# Swapping side chains on a minibinder for a DUF4259 protein

The target is a DUF4259 domain-containing protein from Corynebacterium. Its site is a mostly helical surface where aromatic side chains lie among charged ones.

Target sequence: MGFWDVGPFDNSAALELVEDLRAGRFSLDVFRFRCAGSAAPDADDAAVVIALNALLTRPEERPAGIGEAELAEIDTAFNRSWLRKQAREILDAEHSSLYAHWEATGEAEEWVRATRGLTRILR

Starting binder, 88 residues: SEEEVRAIFAEALEEVEKMAANLGSGEDEERVEAILRFKLRFLRDILEENGLLSEELQRYFEEAEKLDNAEDLIEIMLKVIAAYAASQ

Modelled complex:
């Protein structure tokens, strides 16, 4: 797992997402179909969900090269609602590999605090 | 929230109309079918969570589970959207 801090872009999966968005290679529909085949997302897929929530809710903190054009197909009321619900599931300790990862490092409380703010706007 | 549901359904009408217009021009029928199944299931859940899942809507969602092609799923999605709009 390529995680070096608790922030939404402090991991390899999130940085790969950003690169794919810059290049026009990311499709949320394809990502969702990949995730639908399993009961819970793995840690890398969870990291992508969290990063997408951050891109939509914190435009002032977007990585370079990610603007409204790169997010146009993602930034819909439907997708915001779906991504928020997924992020809430990821924060559930009983259902998340990513939560277990942060528990093992002793950083779960800090990570939850940093991540819950990304779901606050929708509820 | 009911405002969120309203926004989602307004977008859905525009999306479905685009899907219908493009369906005969490309080889995306399986992809369109999969997207519509996913969206229908999500729409049912969000209506239920907001207390907006009427008996009429419930029947349309039940009918949708039996459909196996993009054209029929487009038609049922339009019926769901119309039934939601009529209830507003």
């Amino acid at each position: 797992m390529g995680f070096w801090d608790v922030g939404p872009f402090d991991n390899s999966a999130a940085l790969e997402l950003v690169e794919d968005l810059r290049a026009g290679r990311f499709s949320l529909d394809v990502f969702r179909f990949r995730c639908a085949g399993s009961a819970a997302p793995d840690a890398d897929d969870a990291a992508v969900v969290i990063a997408l929530n951050a891109l939509l809710t914190r435009p002032e903190e977007r990585p370079a090269g990610i603007g409204e054009a790169e997010l146009a197909e993602i930034d819909t009321a439907f997708n915001r609602s779906w991504l928020r619900k997924q992020a809430r599931e990821i924060l559930d300790a009983e259902h998340s590999s990513l939560y277990a990862h942060w528990e093992a490092t002793g950083e779960a409380e800090e990570w939850v605090r940093a991540t819950r703010g990304l779901t606050r706007i929708l509820r | 929230s009911e405002e969120e549901v309203r926004a989602i359904f307004a977008e859905a009408l525009e999306e479905v109309e685009k899907m219908a217009a493009n369906l005969g021009s490309g080889e995306d029928e399986e992809r369109v079918e999969a997207i519509l199944r996913f969206k229908l299931r999500f729409l049912r859940d969000i209506l239920e969570e907001n207390g907006l899942l009427s008996e009429e809507l419930q029947r349309y969602f039940e009918e949708a589970e039996k459909l196996d092609n993009a054209e029929d799923l487009i038609e049922i999605m339009l019926k769901v959207i119309a039934a939601y709009a009529a209830s507003q």

The binder's first two helices face the target's aromatic F33, F78 and W82 and its charged D29, R32, R84 and K85. All structures and binding outcomes here come from computation, not measurement. Each step alters the current lead, the best design so far, beginning with the starting binder.

## Step 1: I35->H/F38->W

On binder helix 2, I35 touches target D29 and F33, and F38 touches target R32, F78 and W82. Suppose I35->H/F38->W were present. Would this become a poorer binder?

Prediction: Yes, a far poorer one. The model cannot place it reliably. A polar histidine may suit target F33 badly, or tryptophan may crowd its neighbours.

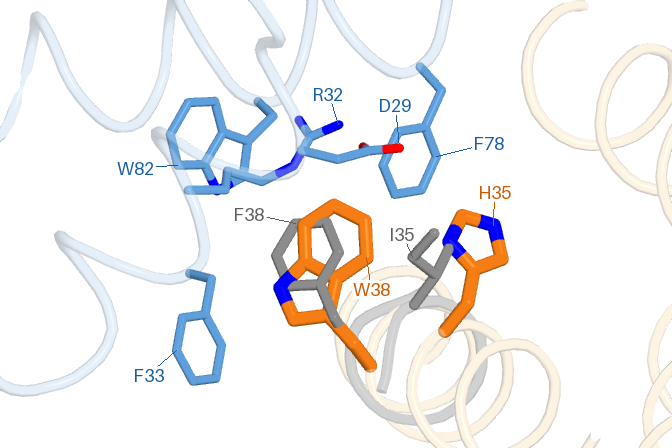
I35->H/F38->W, with old side chains gray, new ones orange, and target D29, R32, F33, F78 and W82 blue. Each close-up shows one of several predicted models, with close polar atoms joined by dashes; the text counts only contacts that most of the models share.

## Step 2: F42->T/E49->D

Further along binder helix 2, F42 nestles among target F78, S81, W82 and K85, while E49 forms a salt bridge with that lysine. Would F42->T/E49->D make the binder better?

Prediction: Probably not; it looks much worse. No trustworthy complex emerges. Threonine offers far less nonpolar surface than phenylalanine, and the shorter aspartate may struggle to reach the lysine.

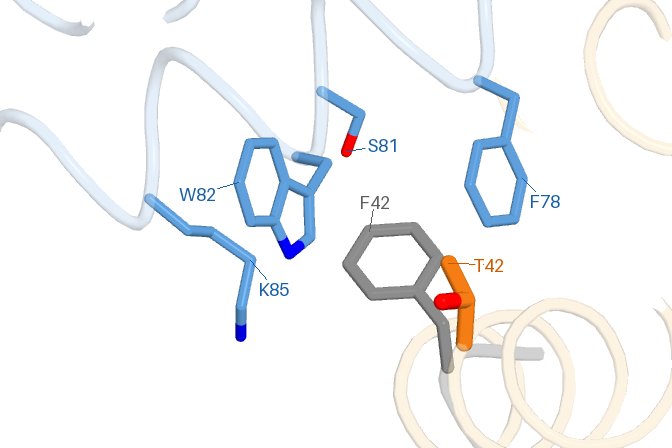
F42->T, overlaid on the earlier pose, with target F78, S81, W82 and K85.

## Step 3: A7->G/I8->F

On binder helix 1, A7 grazes target A77, and I8 rests against target A77 and F78. In what direction, if any, would A7->G/I8->F move binding?

Prediction: Steeply downward. The binder's position becomes uncertain. Glycine tends to destabilize helices, and a rigid ring may not fit where isoleucine sits; either could be responsible.

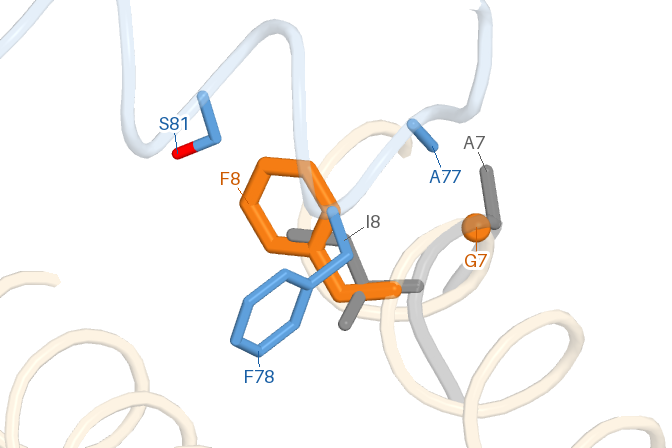
A7->G/I8->F, overlaid on the earlier pose, with target A77, F78 and S81.

## Step 4: I8->V/F42->L

Binder I8 and F42 reach target F78 from different helices. In the model, does I8->V/F42->L tighten or loosen the complex?

Prediction: It loosens the complex, leaving no dependable arrangement. Both replacements are hydrophobic but smaller, which suggests that size and shape matter around this target ring.

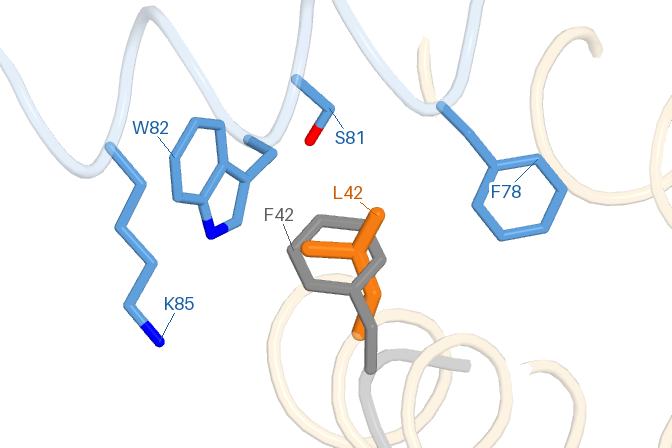
F42->L beside target F78, S81, W82 and K85.

## Step 5: A7->M/F38->L

Binder A7 only skims target A77, whereas binder F38 lies against target R32, F78 and W82. Does the A7->M/F38->L variant bind less well than the current lead?

Prediction: No, about as well, and the lead stays unchanged. The binder sits differently, with its M7 on target V30 and its L38 on target G37. The tie therefore does not show that leucine can do phenylalanine's job in the original position.

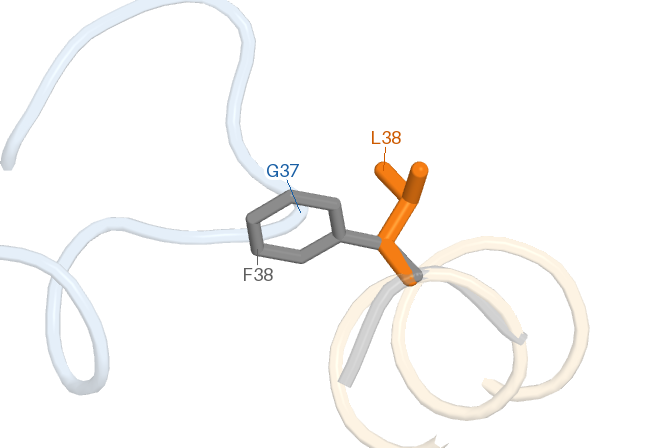
F38->L near target G37, with the earlier binder overlaid on the variant's pose.

## Step 6: R31->F/A34->L

On binder helix 2, R31 makes only glancing contact with target D29 and F33, and A34 touches target F33. Suppose R31->F/A34->L were present. Would this become a poorer binder?

Prediction: No, a far better one, and both swaps enter the current lead. Binder F31 lies against target D29, V30 and F33, while binder L34 meets that same F33. The two hydrophobic side chains probably bury this patch more fully, though their shares of the gain cannot be separated.

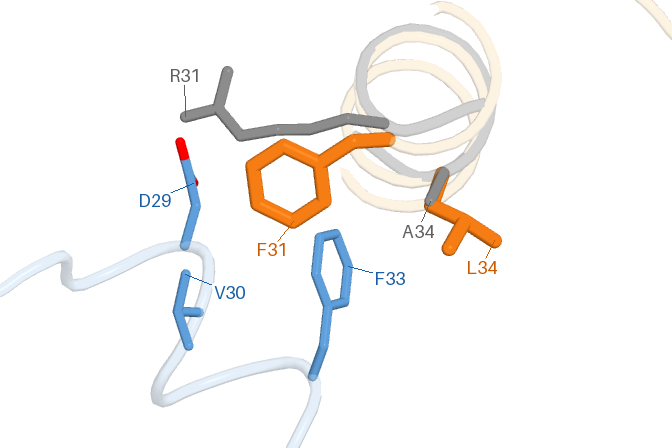
R31->F/A34->L beside target D29, V30 and F33.

## Step 7: A12->E/F42->T

A12, on binder helix 1, has no consistent partner, while binder F42 touches target F78, S81, W82 and K85. Would A12->E/F42->T make the binder better?

Prediction: Probably not; it looks worse. Both new residues touch only target F78. Binder D45 gains a salt bridge to target K85, but binder E4 loses its hydrogen bond to target S81, and binder F31 leaves target D29 and V30. The added contacts apparently cannot make up for the losses.

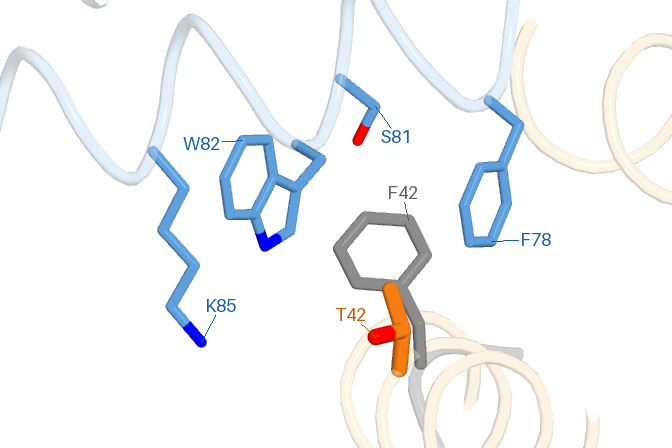
F42->T beside target F78, S81, W82 and K85.

## Step 8: A21->K/I35->V

A21, on binder helix 1, makes no lasting target contact, and binder I35 touches target D29 and F33. In what direction, if any, would A21->K/I35->V move binding?

Prediction: Upward, so both swaps join the current lead. Binder V35 keeps isoleucine's partners, K21 finds none, and E11 loses a hydrogen bond to the backbone of target F78. These contacts do not explain the gain.

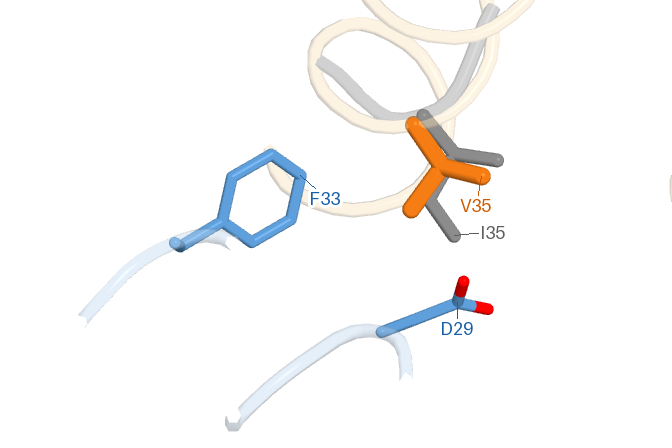
I35->V beside target D29 and F33.

## Step 9: F42->M/E49->D

Binder F42 touches target F78, S81, W82 and K85, and binder E49 pairs with that lysine's charge. In the model, does F42->M/E49->D tighten or loosen the complex?

Prediction: It loosens the complex greatly, and the binder has no reliable placement. Methionine stays hydrophobic and aspartate stays negative, so the missing ingredient may be the flat ring, glutamate's reach, or both.

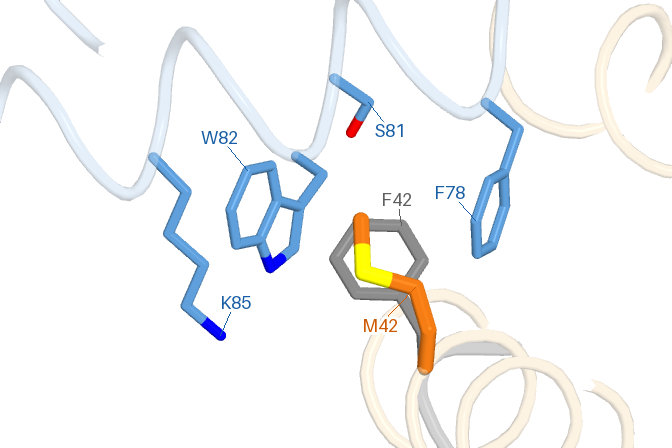
F42->M beside target F78, S81, W82 and K85.

## Step 10: V35->A/F42->L

Binder V35 meets target D29 and F33, while binder F42, two turns along, meets the patch around target F78 and W82. Does the V35->A/F42->L variant bind less well than the current lead?

Prediction: Yes, far less well. How it would sit is unclear. Trimming both side chains plausibly weakens hydrophobic contact at two points along the helix.

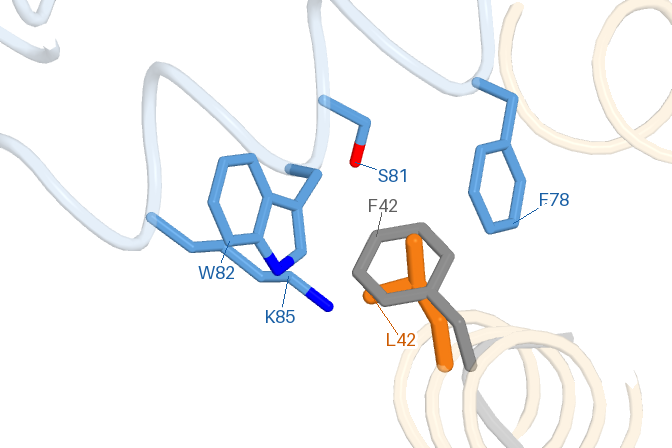
F42->L with target F78, S81, W82 and K85.

## Step 11: F38->G/F42->T

The rings of binder F38 and F42 both touch target F78 and W82. Suppose F38->G/F42->T were present. Would this become a poorer binder?

Prediction: Yes, a much poorer one. The binder shifts, with its G38 just brushing target A36 and G37 and its T42 against target R32, F33 and A36. Losing both rings probably removes what holds helix 2 in place, and glycine may also weaken the helix itself.

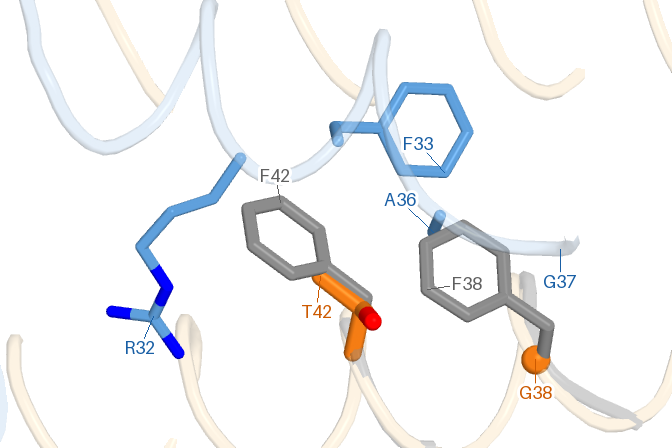
F38->G/F42->T near target R32, F33, A36 and G37, with the earlier binder overlaid on the variant's pose.

## Step 12: E11->D/F31->W

E11, on binder helix 1, touches target T76 and A77 and hydrogen-bonds to the latter's backbone. Binder F31 covers target D29, V30 and F33. Would E11->D/F31->W make the binder better?

Prediction: Probably not; it looks far worse. Binder W31 keeps the same partners. Binder D11 hydrogen-bonds to the backbone of target A77 and F78 but loses glutamate's packing, and binder E4 loses hold of target S81. The shorter acid may reseat helix 1 unfavorably, though the bulkier ring could also contribute.

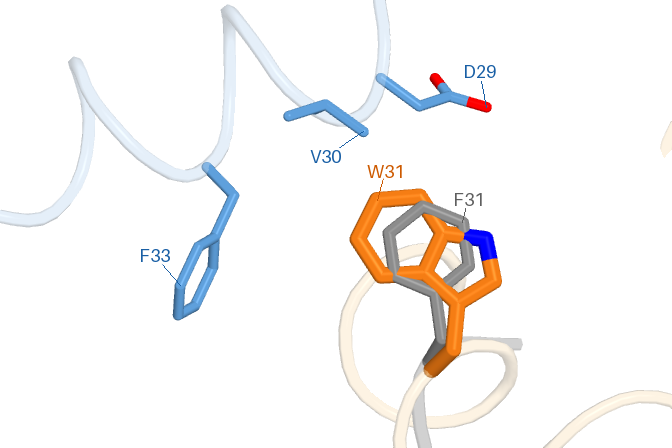
F31->W beside target D29, V30 and F33.

## Step 13: E4->N/L43->W

E4, on binder helix 1, hydrogen-bonds to target S81 and forms a salt bridge with target R84. L43, on binder helix 2, touches target F78. In what direction, if any, would E4->N/L43->W move binding?

Prediction: Sharply downward. Binder N4 merely grazes target R84, binder W43 still meets target F78, and binder F42 loses contact with target K85. Neutral asparagine cannot form the salt bridge, a likely cost, and tryptophan may disturb the neighbouring fit.

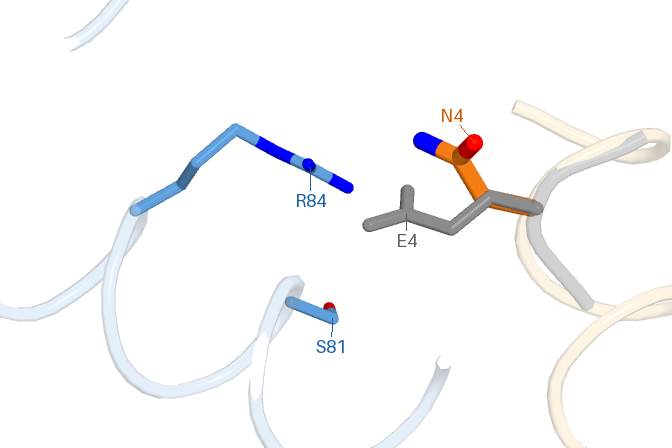
E4->N beside target S81 and R84.

## Step 14: K39->L/F42->A

K39, on binder helix 2, touches target F78 but lies near another positive charge, target R32. Binder F42 spans target F78, S81, W82 and K85. In the model, does K39->L/F42->A tighten or loosen the complex?

Prediction: It loosens the complex severely, with no convincing arrangement left. Any relief of charge repulsion seems outweighed, plausibly by the gap that alanine leaves in place of a ring.

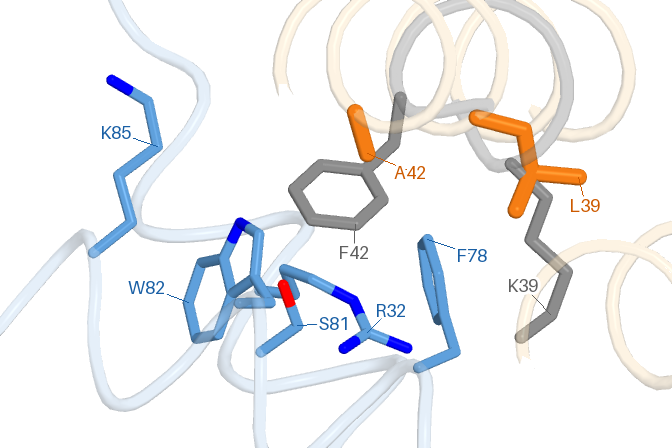
K39->L/F42->A beside target R32, F78, S81, W82 and K85.

## Step 15: K39->F/F42->Q

Binder K39 and F42, a helical turn apart, both lean on target F78. Does the K39->F/F42->Q variant bind less well than the current lead?

Prediction: Yes, much less well. The model settles on no clear placement. Polar glutamine probably suits the target's aromatic patch poorly, and a ring one turn away does not appear to compensate.

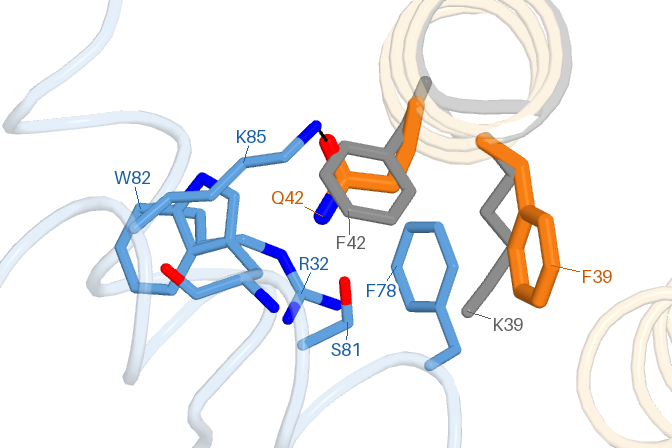
K39->F/F42->Q beside target R32, F78, S81, W82 and K85.

## Step 16: A7->G/E49->W

Binder A7 lightly contacts target A77, and binder E49 forms the salt bridge to target K85. Suppose A7->G/E49->W were present. Would this become a poorer binder?

Prediction: Yes, a far poorer one. Its position is uncertain even with every interface phenylalanine retained. The lost charge pair, tryptophan's bulk or a more flexible helix 1 could each play a part.

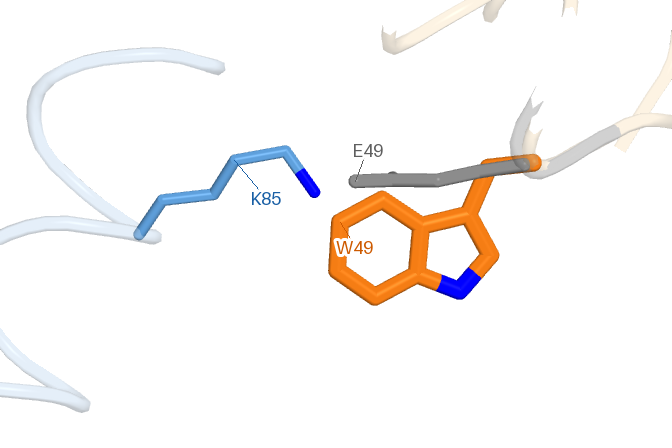
E49->W, overlaid on the earlier pose, with target K85.

## Step 17: F38->M/E49->P

Binder F38 sits against target R32, F78 and W82, while binder E49 pairs with target K85. Would F38->M/E49->P make the binder better?

Prediction: Probably not; it looks much worse. Binder M38 keeps target R32 and F78 but loses W82, and binder P49 has no stable partner. Binder V35 leaves target F33, although binder E11 regains its hydrogen bond to the backbone of target F78. Reduced aromatic contact and the missing salt bridge are likely costs, and proline may distort the helix.

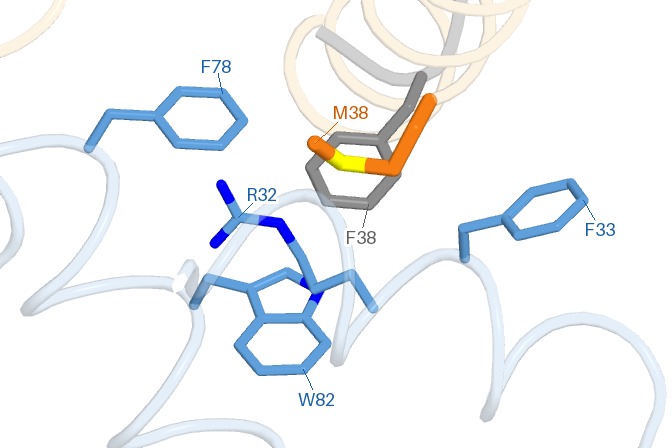
F38->M beside target R32, F33, F78 and W82.

## The design carrying A21->K/R31->F/A34->L/I35->V

The best design overall comes from step 8 and includes the swaps of step 6. Its interface is modelled with confidence, and it is predicted to bind far better than the start.

Final sequence: SEEEVRAIFAEALEEVEKMAKNLGSGEDEEFVELVLRFKLRFLRDILEENGLLSEELQRYFEEAEKLDNAEDLIEIMLKVIAAYAASQ

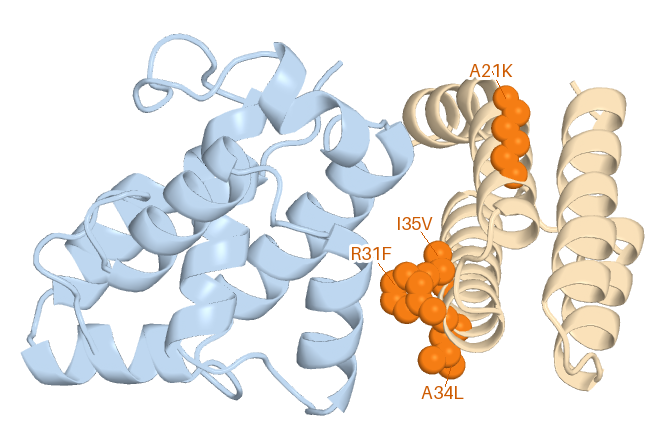
The whole final complex, with the target pale blue, the binder pale orange, and side chains that differ from the start as orange spheres.

The predictions favor a hydrophobic face on binder helix 2. Binder F38 and F42 cover target F78 and W82, with binder I8 and L43 also against F78. Around target F33, they favor phenylalanine at binder position 31 together with leucine at 34, and a branched hydrophobic residue, valine or isoleucine, at 35. At the rim they favor binder glutamates: E4 for target S81 and R84, E11 for target T76 and A77, and E49 for target K85.

Because the swaps come in pairs, each single preference is an inference. The most consistent warning is against replacing binder F42 with a non-aromatic residue, since every such variant is predicted to bind worse. The predictions also discourage shortening or neutralizing the rim glutamates, putting glycine or proline in the helices, and introducing tryptophan at the interface positions tried.